# Substitutions in an antibody against ribosomal protein eL18

A glutamine on a helix of the target, large ribosomal subunit protein eL18, sat enclosed by the heavy-chain loops of an antibody Fv, with acidic residues spread across the surface nearby. All structures and changes in binding described here were computed, and none was measured.

Target sequence: MSKSNPRLSSLIADLKSAARQSGGNVWGDVADRLEKPRRTHAEVNLGRIERYAREDETVVVPGKVLGSGVLQKDVTVAAVDFSSSAETKIEQVGETVSLEQAVQNNPDGSNVRVIR

Starting antibody: VH: QVQLVQSGAEVKKPGASVKVSCKASGYIFTINLMHWVRQAPGQGLEWMGRISPDDGDTKYAPRLQDRVTMTRDTSTSTVYMELSSLRSEDTAVYYCARGPPERRETRGRLNYWGQGTTVTVSS VL: DVVMTQSPLSLPVTLGQPASISCKSSQSFSPEDAKRSLNWFQQRPGQSPRRLIYKVSNRASGVPDRFSGSGSGTDFTLKISRVEAEDVGVYYCMQGLDGRPTFGQGTRLEIK

Folding the sequences together gives this model.
């Protein structure tokens, strides 16, 4: 039995369910990445999101978002976790949501960009 | 974290003016518009106007534009709403609410609200 | 100005039962315009409003999944799948398309 995060196990199950039932292949890919050891999970700063995201997309980070850099694009950022500074900076221009909520809001995965 | 802290309750007589402050903290003050919304007792929300803290640009609700003035002080991260020629129907709770950046003002993102300031206008 | 009209204005609901709140706009919104500016707010007794739904149907952070939004054109709906005691309060729709937000009149949800 995993001794790790019950939240993470539940999230992975939800992502796989969305991929099977709604055709959101991106959620299956995110689930696969989160099943790997935690040391391999993404740690993404705002500067990287600014470089690769497009306005009005949902940005999915399979891991944690960190607050270094500048974000000016209006995006919804979904992640497993956010640093306090990242959440503050994103909420000035866009939205933060949990990854659990992102998959509930958008089970088919349309208009999603994975940044790792 | 992000906080909008408003000045305390006011009691005024008809014909007077009131100036309510809203001090922002926990974010970069100049990026986001600041809106003012009021709520008369037992009534719904009425948008009064908004100010850009960056350059002081304002938009006011047409019904109030003759009596409302919004200003800001970037050195204290504070926005002010002044309503003049007060009438009894101006009795309300006045809220500040953080909006989107001005270039995205149509998003209607009022995602942080002050605690409200009660203004009572009575003789 | 765009007028937002809510119905019902008073909504007594039994705990655990669904609730539905309608919001009609005086002008039709394209799908892009609605997703840009159509929001729902909750105001619990004695509290400031808080945002529940943005872009017509997206739950804001921390909002329980029993809340959902839908709609298009002139007709928008907020649903609560199973009302809990903490849901007591007034619900407002809002649009901000021209940079001047307008709110519906509010719907007061009460437990009967």
């Amino acid at each position: 039995m995993s001794k790790s995060n019950p939240r993470l196990s539940s999230l992975i199950a939800d992502l796989k369910s969305a991929a099977r039932q709604s055709g959101g292949n991106v959620w299956g890919d995110v689930a696969d990445r989160l099943e790997k050891p935690r040391r391999t999970h993404a740690e993404v700063n705002l500067g990287r999101i600014e470089r690769y995201a497009r306005e009005d997309e949902t940005v999915v980070v399979p891991g944690k978002v960190l607050g270094s850099g500048v974000l000016q694009k209006d995006v919804t950022v979904a992640a497993v976790d956010f640093s306090s500074s990242a959440e503050t900076k994103i909420e000035q221009v866009g939205e933060t949501v949990s990854l659990e909520q992102a998959v509930q809001n958008n089970p088919d995965g349309s208009n999603v960009r994975v940044i790792r | 974290q992000v906080q909008l802290v408003q000045s305390g309750a006011e009691v005024k007589k008809p014909g007077a003016s009131v100036k309510v402050s809203c001090k922002a903290s926990g974010y970069i003050f100049t990026i986001n518009l600041m809106h003012w919304v009021r709520q008369a007792p037992g009534q719904g929300l009425e948008w009064m106007g908004r100010i850009s803290p960056d350059d002081g640009d304002t938009k006011y609700a047409p019904r109030l534009q003759d009596r409302v003035t919004m200003t800001r002080d970037t050195s204290t991260s504070t926005v002010y709403m002044e309503l003049s020629s007060l009438r009894s129907e101006d009795t309300a709770v006045y809220y500040c609410a953080r909006g989107p950046p001005e270039r995205r003002e149509t998003r209607g993102r009022l995602n942080y609200w002050g605690q409200g300031t009660t203004v009572t206008v009575s003789s | 100005d765009v007028v937002m009209t809510q119905s019902p204005l008073s909504l007594p609901v039994t705990l655990g039962q669904p609730a539905s709140i309608s919001c009609k706009s005086s002008q039709s919104f394209s799908p892009e315009d609605a997703k840009r500016s159509l929001n729902w707010f909750q105001q619990r007794p004695g509290q400031s409003p808080r945002r529940l739904i943005y872009k017509v149907s997206n739950r804001a952070s921390g909002v329980p999944d029993r809340f959902s939004g839908s709609g298009s054109g002139t007709d928008f709906t907020l649903k609560i799948s199973r009302v809990e005691a903490e849901d007591v309060g007034v619900y407002y729709c809002m649009q901000g398309l021209d940079g001047r937000p307008t709110f519906g009149q509010g719907t007061r949800l009460e437990i009967k």

Residues are numbered sequentially along each chain, without an antibody numbering scheme. The enclosed glutamine was target Gln92, which met heavy-chain Tyr27, Ile28, Ile31, Asn32 and Arg98. Arginines of CDR-H3 paired with target Glu55, Asp56, Asp74 and Glu95, while the light chain reached target Glu95, Gln101 and Gln104. Each round altered the best design so far, called the reference.

## Round 1: heavy-chain N32H + R104Y

Heavy-chain Asn32, in CDR-H1, hydrogen-bonded to both the backbone and side chain of target Gln92. Arg104, in CDR-H3, formed a salt bridge with target Glu55. With N32H + R104Y, the antibody's predicted hold loosened greatly, and the reference stood.

The variant could not be placed reliably on the target. Histidine may have failed to reproduce the amide's hydrogen bonds, and tyrosine cannot form a salt bridge, but the two effects could not be separated.

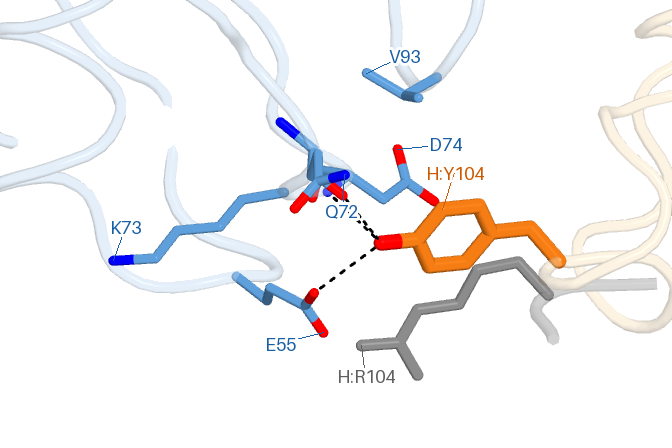
Heavy-chain R104Y, with the old side chain in gray, the new one in orange, and target Glu55, Gln72, Lys73, Asp74 and Val93 in blue. Only one of the repeated predictions is pictured each time, with dashes for its possible hydrogen bonds; only those that persist from model to model count as bonds in the text.

## Round 2: light-chain Y54R

Light-chain Tyr54, a framework residue, rested against Glu95 on a target strand. Y54R was predicted to weaken binding sharply relative to the reference and was discarded.

Arg54 formed salt bridges with target Glu91 and Glu95 and bonded to the backbone of Thr96. Light-chain Arg51 switched from target Glu95 to Glu91, and light-chain Ala60 lost its bond to target Gln101. These contacts did not readily explain so large a loss. Possibly another positive charge was poorly accommodated beside light-chain Arg51 and Lys55.

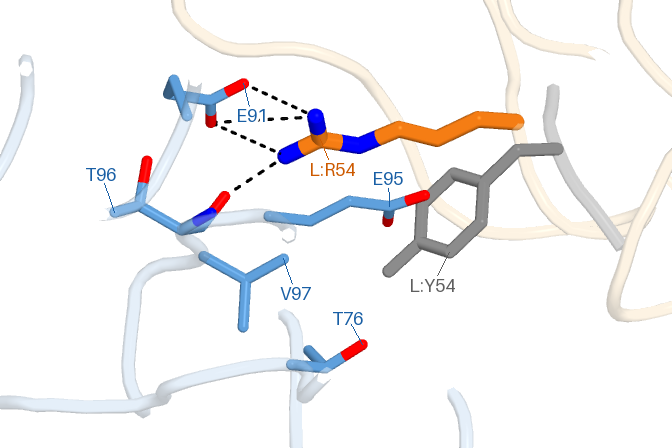
Light-chain Y54R with target Thr76, Glu91, Glu95, Thr96 and Val97.

## Round 3: heavy-chain I28R + light-chain Y54R

Heavy-chain Ile28, in CDR-H1, bonded to target Gln92 through its backbone, and light-chain Tyr54 lay against target Glu95. When both became arginine, computed binding moved steeply downward, and neither substitution was kept.

No dependable complex emerged. Y54R had been damaging alone, so the result showed only that I28R did not rescue it.

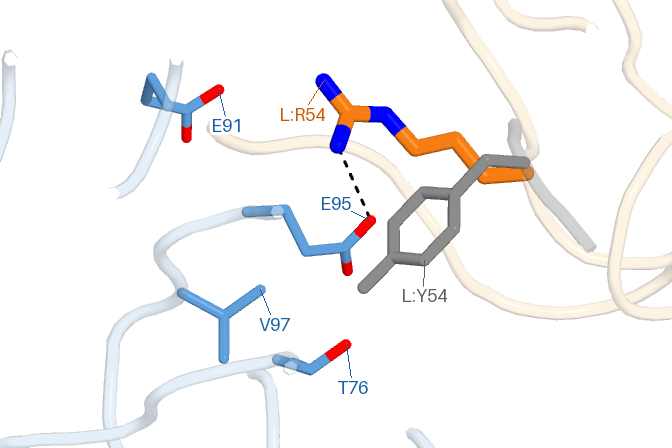
Light-chain Y54R with target Thr76, Glu91, Glu95 and Val97.

## Round 4: light-chain A60N

The backbone of light-chain Ala60, in CDR-L2, hydrogen-bonded to target Gln101. A60N had essentially no effect on predicted binding, and the reference stood.

Asn60 only grazed target Glu95 and Gln101. The backbone bonds from light-chain positions 59 and 60 to Gln101 disappeared, while heavy-chain Arg104 settled against target Asp74. Those bonds apparently contributed little, or their loss was offset.

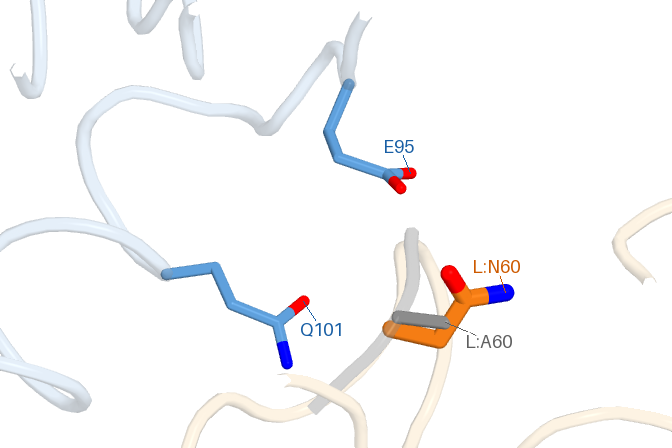
Light-chain A60N with target Glu95 and Gln101.

## Round 5: heavy-chain R107S + light-chain S61F

Heavy-chain Arg107, in CDR-H3, formed salt bridges with target Asp56 and Asp74, whereas light-chain Ser61, in CDR-L2, merely brushed target Thr96 and Gln101. With R107S + S61F, the modelled hold became much looser, and the pair was dropped.

The variant's position on the target was uncertain. A short, neutral serine could hardly replace an arginine spanning two acidic loops, which made R107S the likelier cause, although the bulky phenylalanine may have contributed.

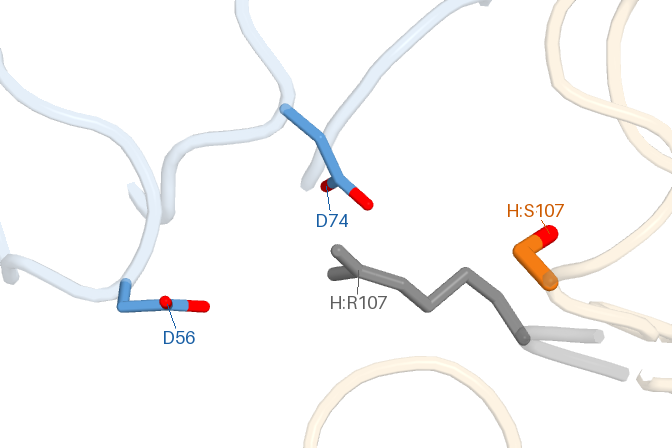
Heavy-chain R107S with target Asp56 and Asp74.

## Round 6: light-chain R59E

Light-chain Arg59, in CDR-L2, bonded to target Gln101 through its backbone and to Gln104 through its side chain. R59E left predicted binding about level with the reference and was not adopted.

Glu59 bonded to target Gln101 and, through its backbone, to Asn105, while light-chain Ala60 lost its bond to Gln101. Neutral amides both donate and accept hydrogen bonds, which may explain why this helix tolerated a reversed charge.

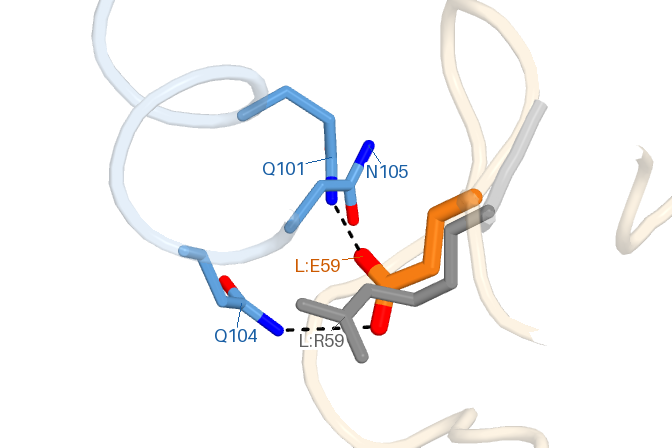
Light-chain R59E with target Gln101, Gln104 and Asn105.

## Round 7: light-chain F29L

Light-chain Phe29, in CDR-L1, had no lasting contact with the target. F29L moved predicted binding upward, and the variant became the reference.

Leu29 did not engage the target either, although the backbone of light-chain Gly62 gained a hydrogen bond to target Gln101. The smaller hydrophobic side chain may have adjusted light-chain packing, but the contacts established no cause.

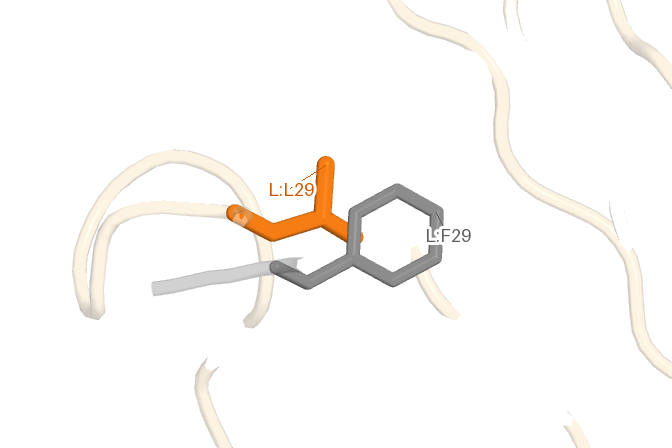
Light-chain F29L, with no target residue near enough to be drawn.

## Round 8: heavy-chain R109M

Heavy-chain Arg109, in CDR-H3, formed salt bridges with target Asp74 and Glu95, bonded to the backbone of Val93 and lay against Gly94. R109M was computed to be strongly unfavorable and was rejected.

No trustworthy binding geometry was found. Methionine keeps much of arginine's length but lacks its charge and hydrogen-bond donors, suggesting that this acidic spot needed the guanidinium group.

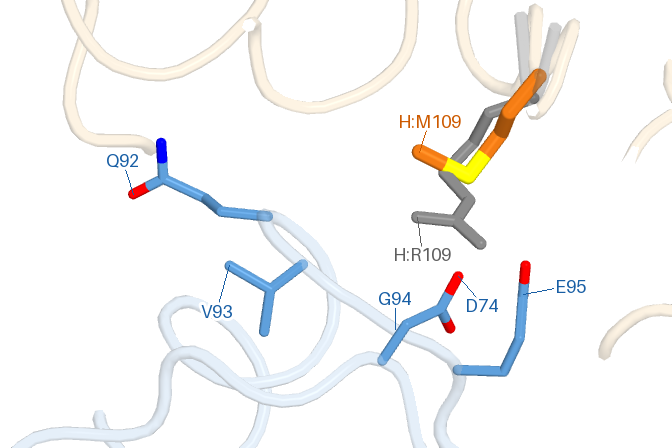
Heavy-chain R109M, laid onto the earlier design's pose, with target Asp74, Gln92, Val93, Gly94 and Glu95.

## Round 9: heavy-chain Y27R

Heavy-chain Tyr27, in CDR-H1, pressed against target Gln92. With Y27R, the expected hold slackened severely, so tyrosine stayed.

The complex could not be modelled with confidence. The aromatic ring probably walled in the glutamine or supported the shape of CDR-H1, roles that a flexible, charged side chain would fill poorly.

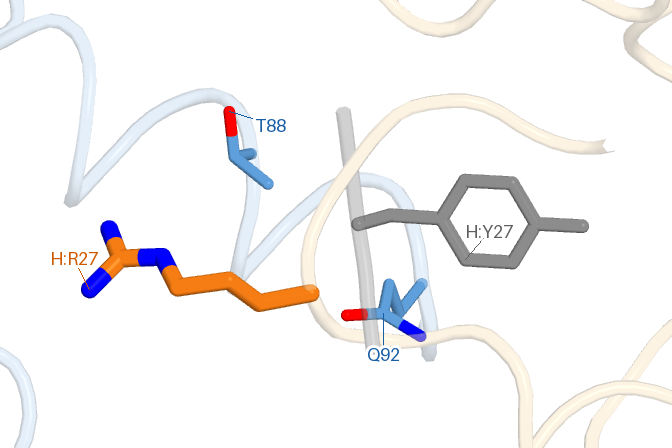
Heavy-chain Y27R, laid onto the earlier design's pose, with target Thr88 and Gln92.

## Round 10: light-chain R59S

In the current reference, light-chain Arg59 hydrogen-bonded to target Asn105. R59S was predicted to improve binding and was carried forward alongside F29L.

Ser59 bonded to Asn105 through its backbone, a contact that required no long side chain. Since glutamate had brought no gain in an earlier reference, the benefit may have come from a small, neutral residue more than from simply removing positive charge.

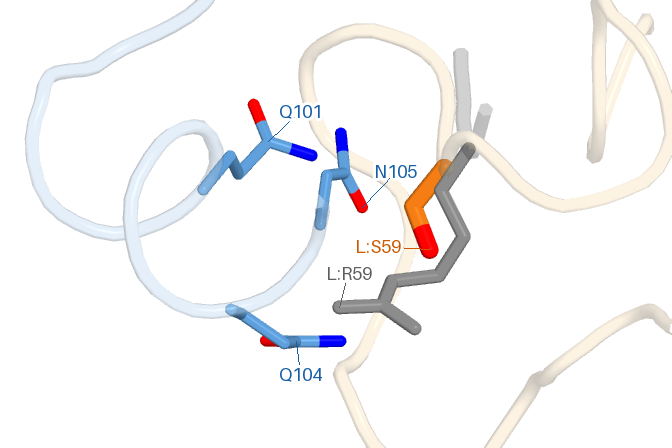
Light-chain R59S with target Gln101, Gln104 and Asn105.

## Round 11: heavy-chain I28T + R104H

Heavy-chain Ile28 still bonded through its backbone to target Gln92. Heavy-chain Arg104 paired with target Glu55 and now also bonded to the backbone of Gln72 and touched Asp74. With I28T + R104H, computed binding rose, and both substitutions entered the reference.

Thr28 kept the backbone bond, while His104 hydrogen-bonded to Glu55 and stayed against Asp74. Heavy-chain Pro101 gained contact with target Gln92, heavy-chain Arg109 bonded to the backbone of target Gly94, and light-chain Lys55 formed a salt bridge with target Asp74. The more compact residues may have let the loops seat closer, but neither could be credited alone.

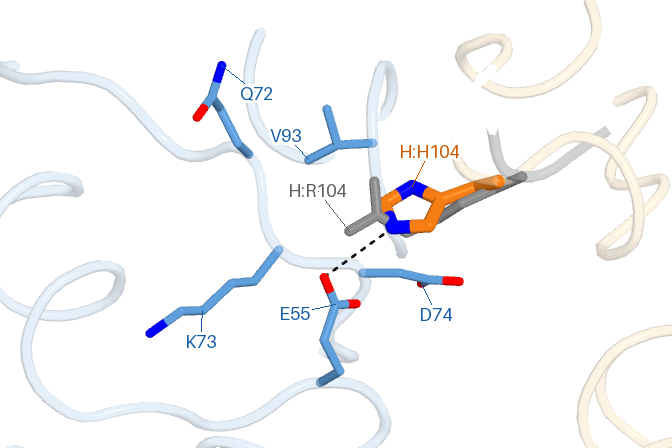
Heavy-chain R104H with target Glu55, Gln72, Lys73, Asp74 and Val93.

## Round 12: heavy-chain G26Y

Heavy-chain Gly26, in CDR-H1, scarcely reached target Thr88. G26Y had no appreciable predicted effect and was not retained.

Tyr26 made similarly faint contact, and heavy-chain Arg109 lost its bond to target Gly94. The position seemed to lie at the rim, where a ring found room but no useful partner.

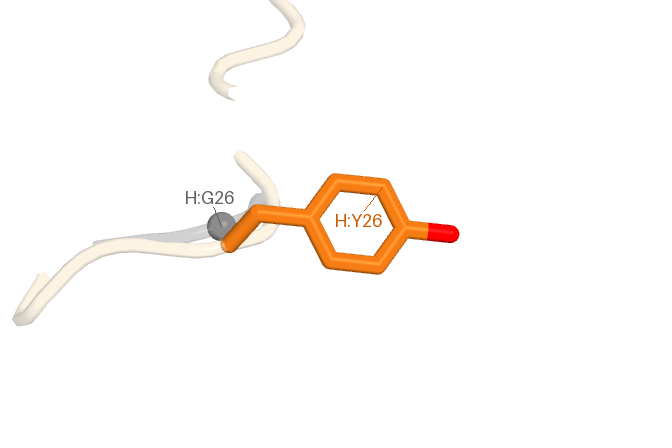
Heavy-chain G26Y, with no target residue close enough to appear.

## Round 13: heavy-chain P101Y

Heavy-chain Pro101, in CDR-H3, nestled against target Gln92 and Val93. With P101Y, the predicted hold loosened markedly, and proline was kept.

Tyr101 bonded to target Gln72 and touched Val93, and heavy-chain Arg103 and Arg107 gained polar contacts. However, neither Tyr101 nor heavy-chain Ile31 lay against target Gln92, heavy-chain His104 lost target Glu55, and light-chain Lys55 lost a salt bridge to target Asp56. Exchanging a compact, rigid proline for a large ring probably disturbed the surrounding fit.

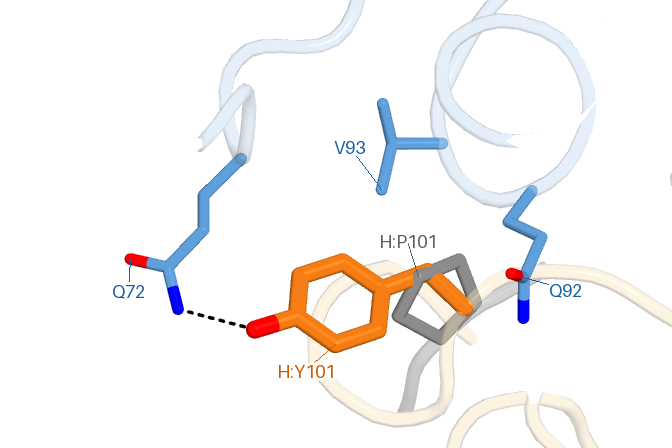
Heavy-chain P101Y with target Gln72, Gln92 and Val93.

## Round 14: heavy-chain R103L + light-chain N58T

Heavy-chain Arg103, in CDR-H3, leaned on target Gln72, and light-chain Asn58, in CDR-L2, skimmed target Asn105. R103L + N58T was predicted to be highly unfavorable, and the reference stood.

Leu103 made no persistent target contact, and Thr58 remained marginal. The hydrogen bonds from heavy-chain His104 to target Glu55 and heavy-chain Arg109 to target Gly94 vanished, as did the bridge from light-chain Lys55 to target Asp74. Leucine may have unsettled CDR-H3 on this polar surface, although its effect was not isolated.

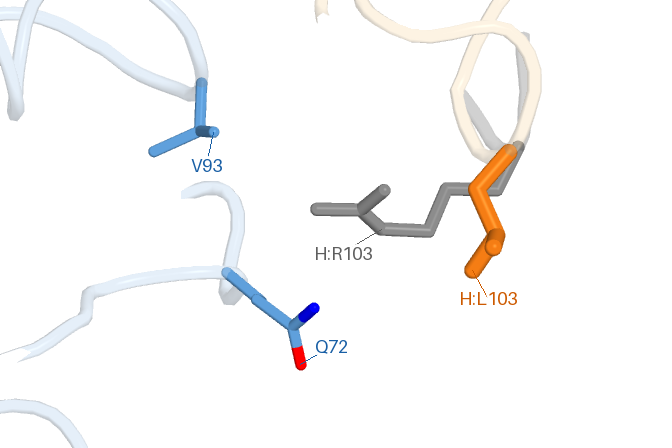
Heavy-chain R103L with target Gln72 and Val93.

## Round 15: light-chain Y54T

Light-chain Tyr54 now bonded to target Thr76 as well as resting on Glu95. Y54T moved computed binding in neither direction appreciably, so tyrosine remained.

Thr54 touched and hydrogen-bonded to Glu95. Among other shifts, light-chain Arg51 switched from target Glu95 to Glu91, as it had with Y54R, so that switch alone was unlikely to explain the earlier loss. The ring appeared dispensable, pointing to arginine's charge or length as the difficulty.

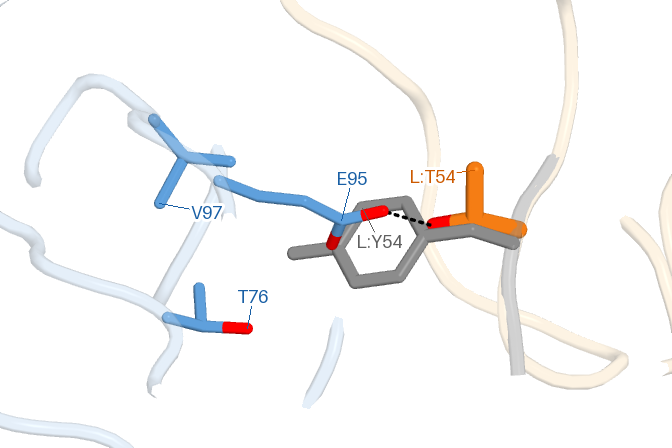
Light-chain Y54T with target Thr76, Glu95 and Val97.

## Heavy-chain I28T + R104H with light-chain F29L + R59S

The best design was the reference established in round 11. It had a confidently modelled interface and was predicted to bind far better than the starting antibody.

Final antibody: VH: QVQLVQSGAEVKKPGASVKVSCKASGYTFTINLMHWVRQAPGQGLEWMGRISPDDGDTKYAPRLQDRVTMTRDTSTSTVYMELSSLRSEDTAVYYCARGPPERHETRGRLNYWGQGTTVTVSS VL: DVVMTQSPLSLPVTLGQPASISCKSSQSLSPEDAKRSLNWFQQRPGQSPRRLIYKVSNSASGVPDRFSGSGSGTDFTLKISRVEAEDVGVYYCMQGLDGRPTFGQGTRLEIK

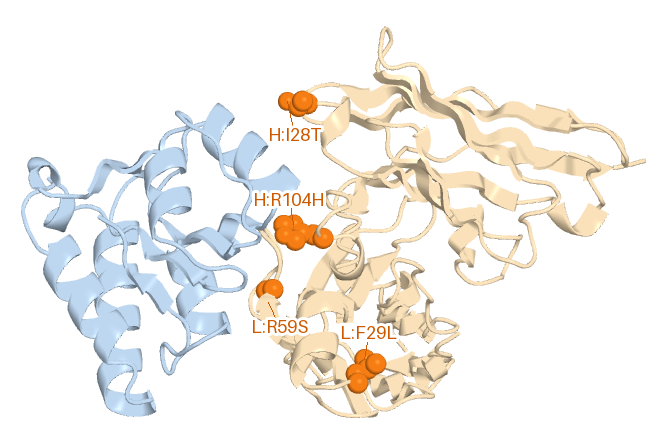
The whole final complex, with the target in pale blue, the antibody in pale orange, and side chains that differ from the start as orange spheres.

## What eL18 wanted from a binder

The predictions favored a close enclosure of target Gln92, with aromatic heavy-chain Tyr27, compact Pro101 and probably the amide of Asn32. They also favored positive charge facing target Asp56, Asp74 and Glu95, supplied by heavy-chain Arg109 and, on the evidence of a paired substitution, Arg107.

Predicted gains came with smaller side chains: leucine at light-chain 29, serine at light-chain 59, and threonine and histidine together at heavy-chain 28 and 104. Light-chain 54 accepted either of the neutral, hydroxyl-bearing residues tried, while light-chain 60 and heavy-chain 26 tolerated change without benefit.

The predictions argued against arginine at light-chain 54 or heavy-chain 27, bulk at heavy-chain 101, and removal of charge at heavy-chain 109 or, less certainly, 107 and 103. Even on this acidic surface, new salt bridges did not ensure better predicted binding.